The starting design is an antibody Fv directed at a START-like domain-containing protein from Bacteroidota.

The target sequence, possibly one domain of the protein: MSAYKKFTLEYGFKTTPRLLYTAISTPEGLSRWFADMVMTEEDDIFTFKWEDSEQKARLTRFKENEFVQFTWLDDERGERFIEMHIQNEPVSSEVALIITDHSEDIDLDFSQRIWDAQVKKLQRLFNA

The starting design: VH: QVQLVQSGAEVKKPGASVKVSCKAFGYTSTYPAMHWVRQAPGQGLEWVGWIFMDDDYARYAQKFQGRVTMTRDTSISTAYMELSRLRSDDTAVYYCARNKSSQTKSILAYWGQGTMVTVSS VL: DIQMTQSPSSVSASVGDRVTIACQASQSISDRLNWYQQRPGKAPQLLIYKASTLQSGVPSRFSGSGSGTDFTLTINSLQPEDFATYYCQQAKEFPLTFGGGTKLEIK

Predicted complex (target, then binder):
Amino acid sequence: MSAYKKFTLEYGFKTTPRLLYTAISTPEGLSRWFADMVMTEEDDIFTFKWEDSEQKARLTRFKENEFVQFTWLDDERGERFIEMHIQNEPVSSEVALIITDHSEDIDLDFSQRIWDAQVKKLQRLFNA
Amino acid sequence: QVQLVQSGAEVKKPGASVKVSCKAFGYTSTYPAMHWVRQAPGQGLEWVGWIFMDDDYARYAQKFQGRVTMTRDTSISTAYMELSRLRSDDTAVYYCARNKSSQTKSILAYWGQGTMVTVSS
Amino acid sequence: DIQMTQSPSSVSASVGDRVTIACQASQSISDRLNWYQQRPGKAPQLLIYKASTLQSGVPSRFSGSGSGTDFTLTINSLQPEDFATYYCQQAKEFPLTFGGGTKLEIK
Repeated sequence: MSAYKKFTLEYGFKTTPRLLYTAISTPEGLSRWFADMVMTEEDDIFTFKWEDSEQKARLTRFKENEFVQFTWLDDERGERFIEMHIQNEPVSSEVALIITDHSEDIDLDFSQRIWDAQVKKLQRLFNA
Repeated sequence: QVQLVQSGAEVKKPGASVKVSCKAFGYTSTYPAMHWVRQAPGQGLEWVGWIFMDDDYARYAQKFQGRVTMTRDTSISTAYMELSRLRSDDTAVYYCARNKSSQTKSILAYWGQGTMVTVSS
Repeated sequence: DIQMTQSPSSVSASVGDRVTIACQASQSISDRLNWYQQRPGKAPQLLIYKASTLQSGVPSRFSGSGSGTDFTLTINSLQPEDFATYYCQQAKEFPLTFGGGTKLEIK
């Protein structure tokens, strides 16, 4: 039985879906805000590094300019993932980034604060 | 690499307050969590609380709620713990400890040298 | 709060011995268990995290096992520098809690 609970966060951006998608879907884009270093092997295995920690995920679902889903490989049941979904407002220059992640109760405050800090870094890339 | 250096020993009277500092050196994760853990003489380890260094979000163990305040100054990479209304059973070494990485928040990988706080009349 | 019980509280052993230290949680913590070594007069140092993963730079003679409520730290081929107190710590829920410690004395 998984102790992990799904949660969703939403953030606003003044950019295009294409530029935001590049930032959330490529090793180069992700390494600018999400992790210290991001590498790929084959087309779909992403290695994320934070200091002396490393986590691998498979890019399991995606749609260009719309969303990516990374499923953690250290989860034997294949149930823990992060999803980043771009929601476009047709009449404005703004888009929403909707983050879906999973956390145990102890980690929820940390996970939310980490996402806030990571996304703030991402937002600065578009607002310089 | 990551080094945490704490302020020097303090001797206080009951009812006073103490403020301990913890300065980080070397490259650290962009978004560390700083924990505070104390150890009374001859005793085990007791978690006091933590602060997220990117903002002022902090949480404290219930035992210390209302007496402890954790703050930080990111311009000098320093965390602070202030404990008020001191009593003799607050005598302990106070450690700061940083999480291993942004993905391992409650794994305390880096520790300061400790600050002895003695509360006596 | 999750209570952590360590046993034994102290142990004397000879260089080269295999030493086993137990840690028991008052409720399941899955694999959310860390081990620390504290030498006299020094800060704790992380040895093992997530029950069984060695921290970088920790000698391979240290190992951890267990999940749920029962956890074990094992030191194979005890060395003189292993004289220290060992603490387990649960990371399942706040407040973070530590075991009472196991003091390892080298004969």

Residues are numbered sequentially along each chain, not by an antibody scheme, and binder residues are marked heavy or light. All structures and effects on binding described here come from computer prediction, and none is measured at the bench.

The design sits against a helical stretch of the target. Heavy Y31, W50, F52 and Y57 lay their rings along target D109, F110, R113, I114, A117 and Q118, while light F94 covers target I106 and F110. Nearby, opposite charges pair up: heavy R98 and K100 with target E51 and D52, and light R32 and K92 with target E104. Each round mutates the incumbent, the best design so far, and is compared with it.

## Round 1: heavy 98, light 55

Problem: Heavy R98 forms a salt bridge with target E51, and light Q55 grazes target D52. What follows from R to A at heavy position 98 with Q to Y at light position 55?

Solution: The variant ranks worse and is dropped. It cannot be placed reliably on the target. Losing a positive charge beside an acidic loop is a plausible cause, though either mutation could be responsible.

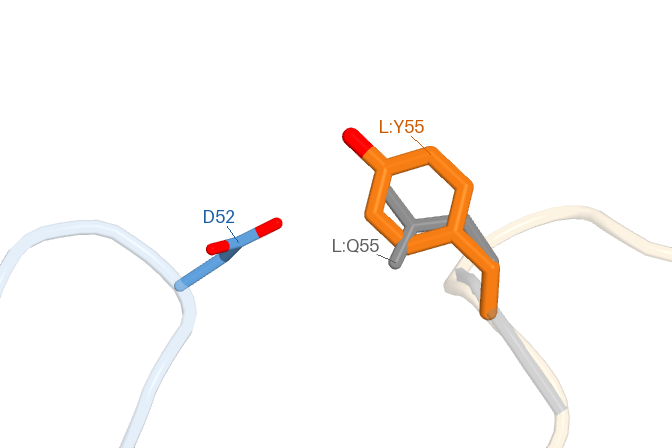
Q to Y at light position 55, overlaid on the earlier pose, with the old side chain gray, the new one orange and target D52 blue. Each close-up shows one of several predicted models, with close polar atoms joined by dashes; only those that persist from model to model count as bonds in the text.

## Round 2: heavy 27, light 94

Problem: Heavy Y27 brushes target D36 and E51, while light F94 rests on target I106 and F110. How does Y to F at heavy position 27 fare alongside F to T at light position 94?

Solution: A weaker binder is expected, so the start remains the incumbent. No dependable pose emerges. Small, polar threonine may cover the hydrophobic patch poorly, but its effect is not isolated.

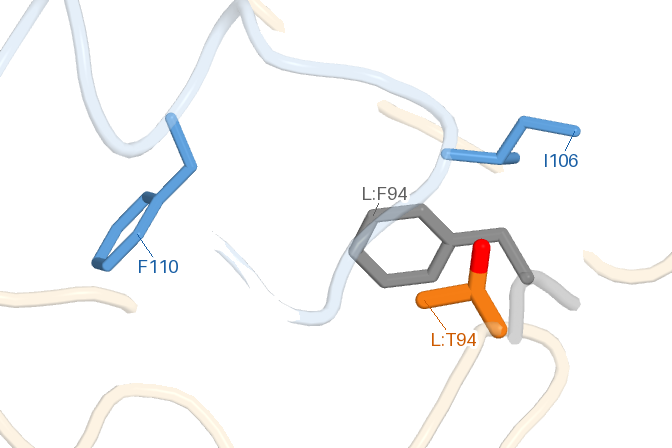
F to T at light position 94, with target I106 and F110.

## Round 3: heavy 110

Problem: Heavy Y110, in CDR-H3, only just reaches target D52. What does Y to L at position 110 do?

Solution: It ranks worse, and tyrosine stays. The variant's placement is uncertain, and so faint a contact does not explain the result. The ring may help support its own loop.

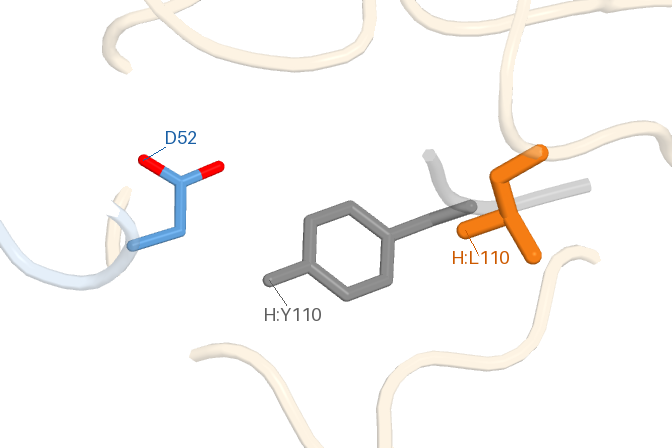
Y to L at heavy position 110, with target D52.

## Round 4: light 93 and 94

Problem: In CDR-L3, light E93 skims target I106, and light F94 lies against target I106 and F110. What comes of E to F at position 93 with F to V at position 94?

Solution: The rank is about the same, and neither is kept. Light F93 still only skims target I106, while light V94 holds that residue but misses target F110. Heavy F52 picks up target F110, perhaps compensating.

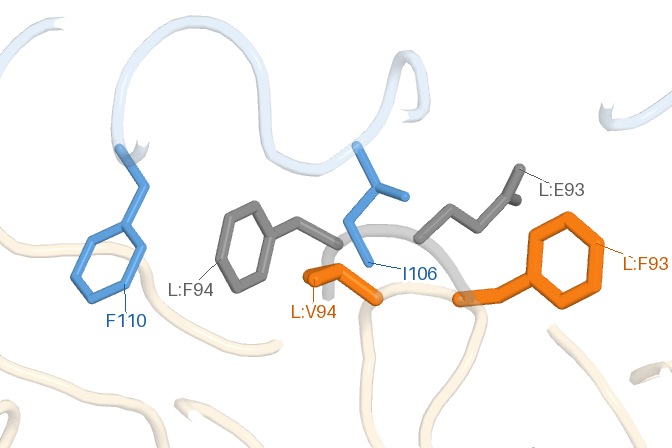
E to F at light position 93 and F to V at light position 94, with target I106 and F110.

## Round 5: heavy 32 and 101

Problem: Heavy P32 has no consistent target contact, and heavy S101 hydrogen-bonds to target S53. What about P to H at position 32 with S to N at position 101?

Solution: The pair ranks better and enters the incumbent. Heavy H32 lightly meets target D52 and F110, and heavy N101 leans on target S53. Heavy T28 gains hydrogen bonds to target E51, while heavy R98 and K100 lose their original salt bridges. The loops may settle more favorably, but neither mutation can be credited alone.

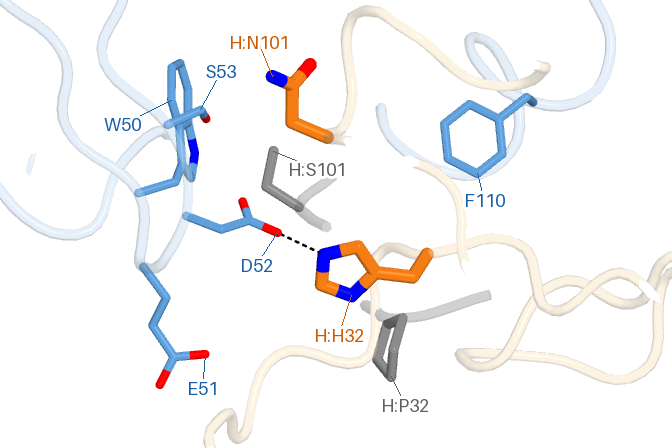
P to H at heavy position 32 and S to N at heavy position 101, with target E51, D52, S53 and F110.

## Round 6: heavy 52

Problem: Heavy F52, in CDR-H2, now nestles against target F110, R113 and I114. How does F to Q at position 52 compare?

Solution: It is expected to be a far weaker binder and is discarded. No trustworthy pose results. A flexible, polar amide probably cannot replace a broad ring on this largely nonpolar surface.

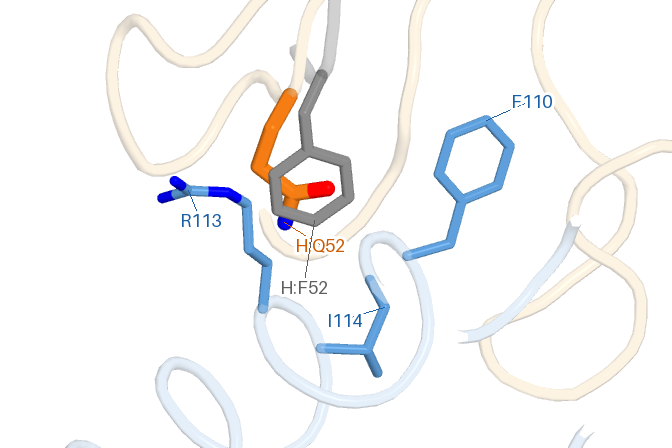
F to Q at heavy position 52, with target F110, R113 and I114.

## Round 7: light 94

Problem: In the incumbent, light F94 rests on target I106. What is the effect of F to Y at position 94?

Solution: This variant ranks far better and becomes the incumbent. Light Y94 keeps the packing and adds hydrogen bonds to target D109 and the backbone of target I106. Heavy W50 also gains contact with target D109. The added hydroxyl likely lets a ring that already fits satisfy the polar groups beside it.

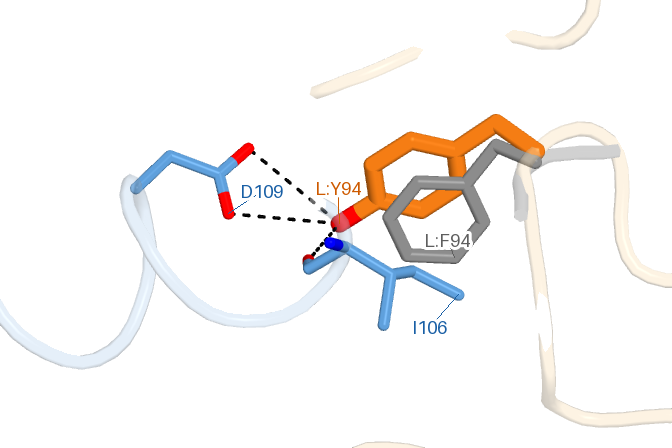
F to Y at light position 94, with target I106 and D109.

## Round 8: heavy 50

Problem: Heavy W50, in CDR-H2, presses against target D109 and F110. What happens with W to V at position 50?

Solution: The design ranks far worse, so tryptophan remains. The prediction finds no convincing placement. Valine is hydrophobic too, but presumably too short to reach the helix.

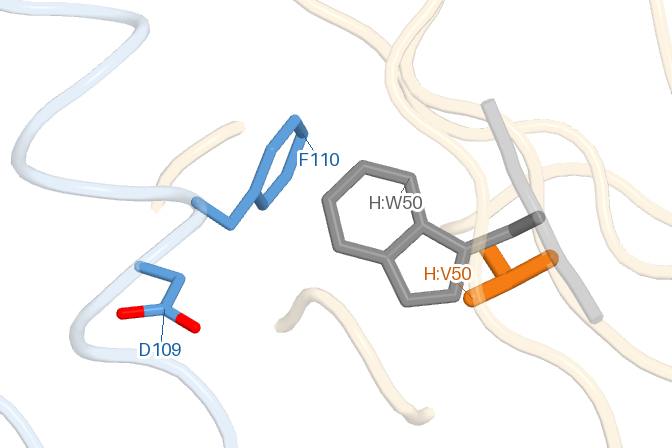
W to V at heavy position 50, with target D109 and F110.

## Round 9: heavy 52

Problem: Heavy F52 still contacts target F110, R113 and I114. How does F to E at position 52 fare?

Solution: A far weaker binder is expected, and the incumbent stands. The pose is unresolved. Glutamate could in principle pair with target R113, but burying a charge beside two hydrophobic side chains probably costs more.

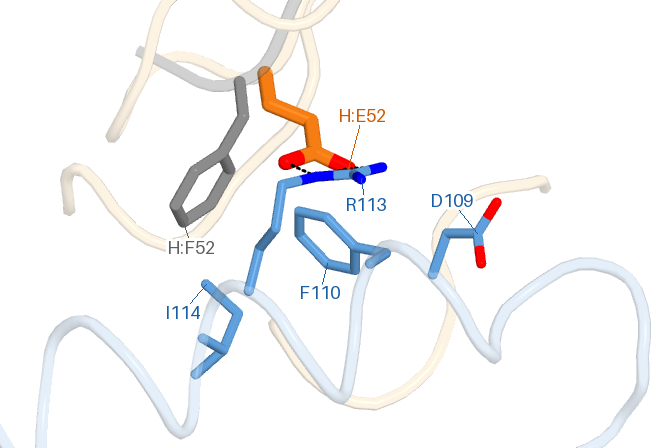
F to E at heavy position 52, with target D109, F110, R113 and I114.

## Round 10: heavy 102

Problem: Heavy S102, in CDR-H3, makes glancing contact with target S53, F110 and I114. What does S to M at position 102 bring?

Solution: It ranks better and is carried forward. Heavy M102 fits against target W50 and I114. Its long, nonpolar side chain seems to fill space between strand and helix that serine leaves open.

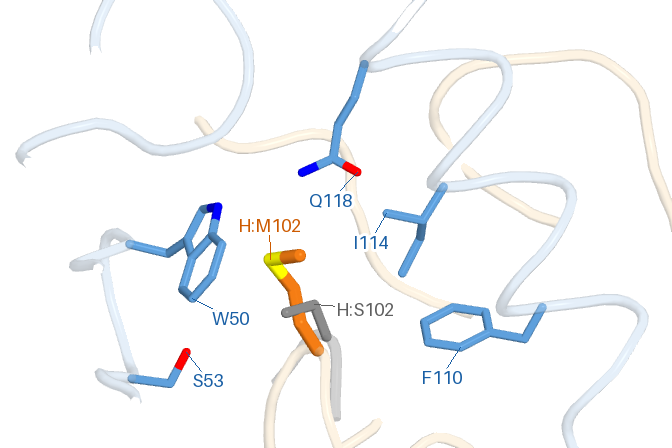
S to M at heavy position 102, with target W50, S53, F110, I114 and Q118.

## Round 11: heavy 98

Problem: Heavy R98 now forms a salt bridge with target D52. What follows from R to N at position 98?

Solution: The variant ranks far worse and is set aside. Heavy N98 makes no lasting target contact, and heavy Q103 loses its hydrogen bond to target S53. Asparagine apparently lacks the reach and charge that suit this acidic loop.

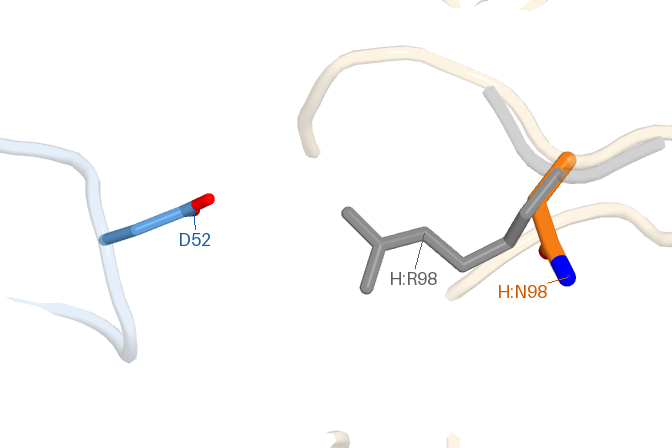
R to N at heavy position 98, with target D52.

## Round 12: heavy 105, light 94

Problem: Heavy K105 pairs with target D107, rests on target F110 and hydrogen-bonds to the target I106 backbone. Light Y94 bonds to that backbone and target D109. What about K to S at heavy position 105 with Y to L at light position 94?

Solution: The result is roughly a tie, and the incumbent stays. Heavy S105 hydrogen-bonds to target D107 and still meets target F110, while light L94 keeps only the packing against target I106. The new bonds may offset those lost, so tyrosine's hydroxyl appears dispensable in this combination.

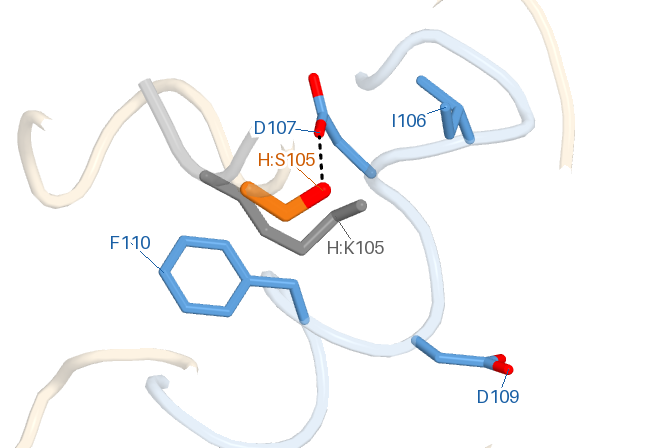
K to S at heavy position 105, with target I106, D107, D109 and F110.

## Round 13: heavy 52

Problem: Heavy F52 lies against target F110, R113 and I114. With light Y94 and heavy M102 now present, what does F to Q at position 52 do?

Solution: Again it ranks far worse and is rejected. Heavy Q52 reaches target F110 and R113 but loses target I114, and heavy W50, Q103 and K105 each lose a contact. The ring likely helps seat the wider interface.

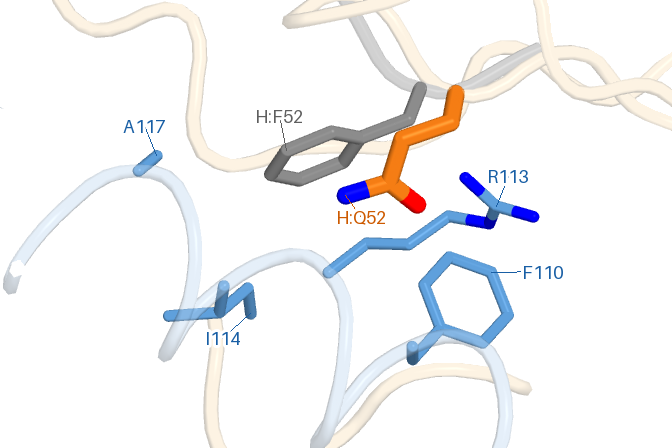
F to Q at heavy position 52, with target F110, R113, I114 and A117.

## Round 14: heavy 57, light 94

Problem: Heavy Y57 lies on target R113, light Y94 lies on target I106, and both hydrogen-bond to target D109. What comes of Y to D at heavy position 57 with Y to I at light position 94?

Solution: The pair is expected to give a far weaker binder and is not kept. Heavy D57 gains a salt bridge to target R113, and light I94 still meets target I106. However, both bonds to target D109 vanish, and heavy W50 loses its packing on the helix. These losses probably outweigh the new charge pair.

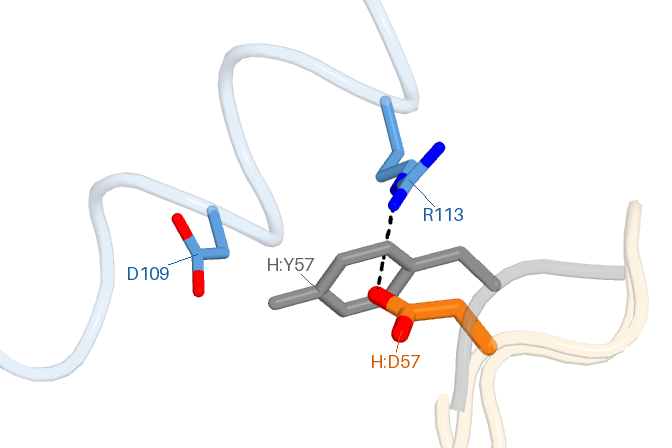
Y to D at heavy position 57, with target D109 and R113.

## Round 15: heavy 105

Problem: Heavy K105 touches target I106 and F110 and forms a salt bridge with target D107. How does K to M at position 105 compare?

Solution: It ranks about level, and lysine is retained. Heavy M105 rests on target I106 and F110, and its backbone hydrogen-bonds to target D107. The charge seems optional when other contacts replace it.

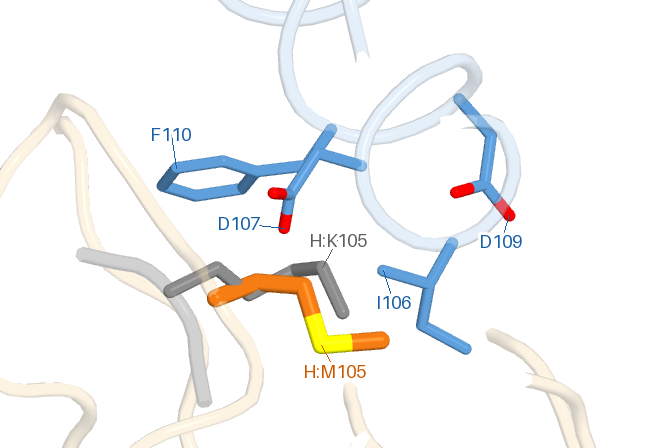
K to M at heavy position 105, with target I106, D107, D109 and F110.

## Round 16: heavy 31, light 94

Problem: Heavy Y31 covers target A117 and Q118, while light Y94 bonds to target I106 and D109. What is the effect of Y to E at heavy position 31 with Y to F at light position 94?

Solution: The variant ranks far worse, leaving the incumbent in place. Heavy E31 pairs with target K121, but light F94 lacks tyrosine's hydrogen bonds, and heavy T28 and S29 lose theirs to target E51. Undoing round 7 probably contributes, so glutamate's own effect is unclear.

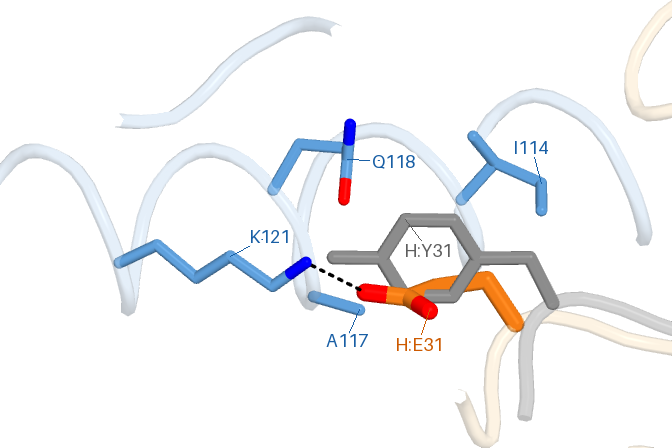
Y to E at heavy position 31, with target I114, A117, Q118 and K121.

## Round 17: heavy 50, light 32

Problem: Heavy W50 sits against target D109 and F110, and light R32 forms a salt bridge with target E104. What happens with W to F at heavy position 50 and R to D at light position 32?

Solution: A far weaker binder is expected, and neither is adopted. Heavy F50 has no consistent target contact, light D32 lies near the likewise negative target E104, and light K92 loses its salt bridge there. Lost packing and charge repulsion may both contribute.

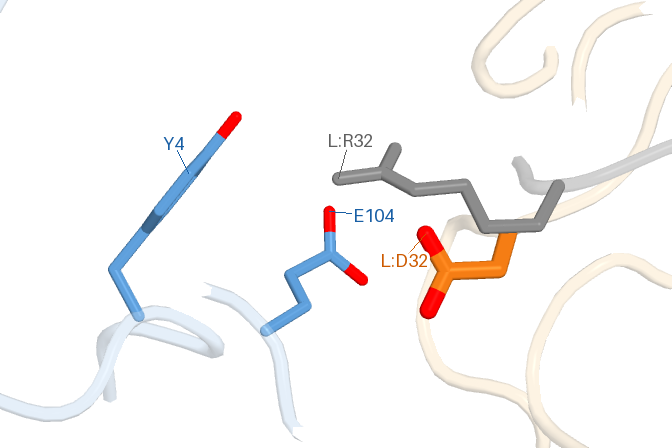
R to D at light position 32, with target Y4 and E104.

## What the predictions favor

The best design is the incumbent from round 10, which ranks far better than the start. It carries P to H at heavy position 32, S to N at heavy position 101, S to M at heavy position 102 and F to Y at light position 94.

Its sequence: VH: QVQLVQSGAEVKKPGASVKVSCKAFGYTSTYHAMHWVRQAPGQGLEWVGWIFMDDDYARYAQKFQGRVTMTRDTSISTAYMELSRLRSDDTAVYYCARNKNMQTKSILAYWGQGTMVTVSS VL: DIQMTQSPSSVSASVGDRVTIACQASQSISDRLNWYQQRPGKAPQLLIYKASTLQSGVPSRFSGSGSGTDFTLTINSLQPEDFATYYCQQAKEYPLTFGGGTKLEIK

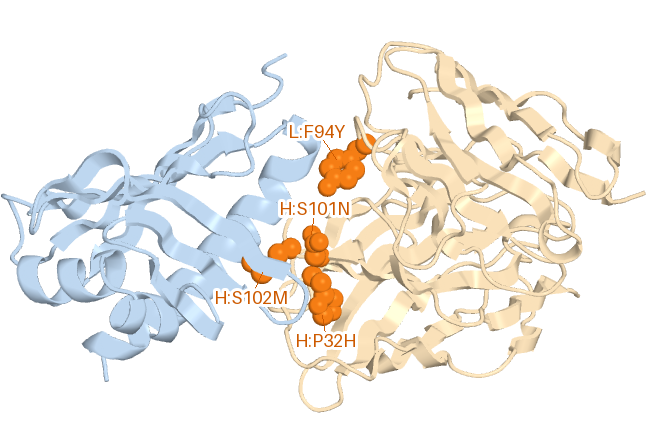
The whole final complex, with the target pale blue, the binder pale orange and the side chains that differ from the start as orange spheres.

The predictions favor large nonpolar side chains around target F110 and I114: tryptophan at heavy 50, phenylalanine at heavy 52 and methionine at heavy 102. Beside that patch, they favor groups that both pack and hydrogen-bond to target D109. Tyrosine clearly outranks phenylalanine at light 94, although leucine ties with it when accompanied by serine at heavy 105. Heavy Y31, H32, Y57 and N101 also look worth keeping, on the evidence of paired mutations only.

The target's acidic loops appear to suit positive partners, with arginine at heavy 98 facing target E51 or D52 and, less certainly, arginine at light 32 facing target E104. Heavy 105 is more tolerant, since lysine, methionine and serine all keep contact with target F110.

The predictions disfavor shrinking heavy 50, making heavy 52 polar, or swapping heavy R98 for a short neutral residue, and probably also placing an acid beside target E104. New salt bridges do not rescue variants that give up packing and hydrogen bonds, and even a residue with little target contact, such as heavy Y110, can be costly to replace.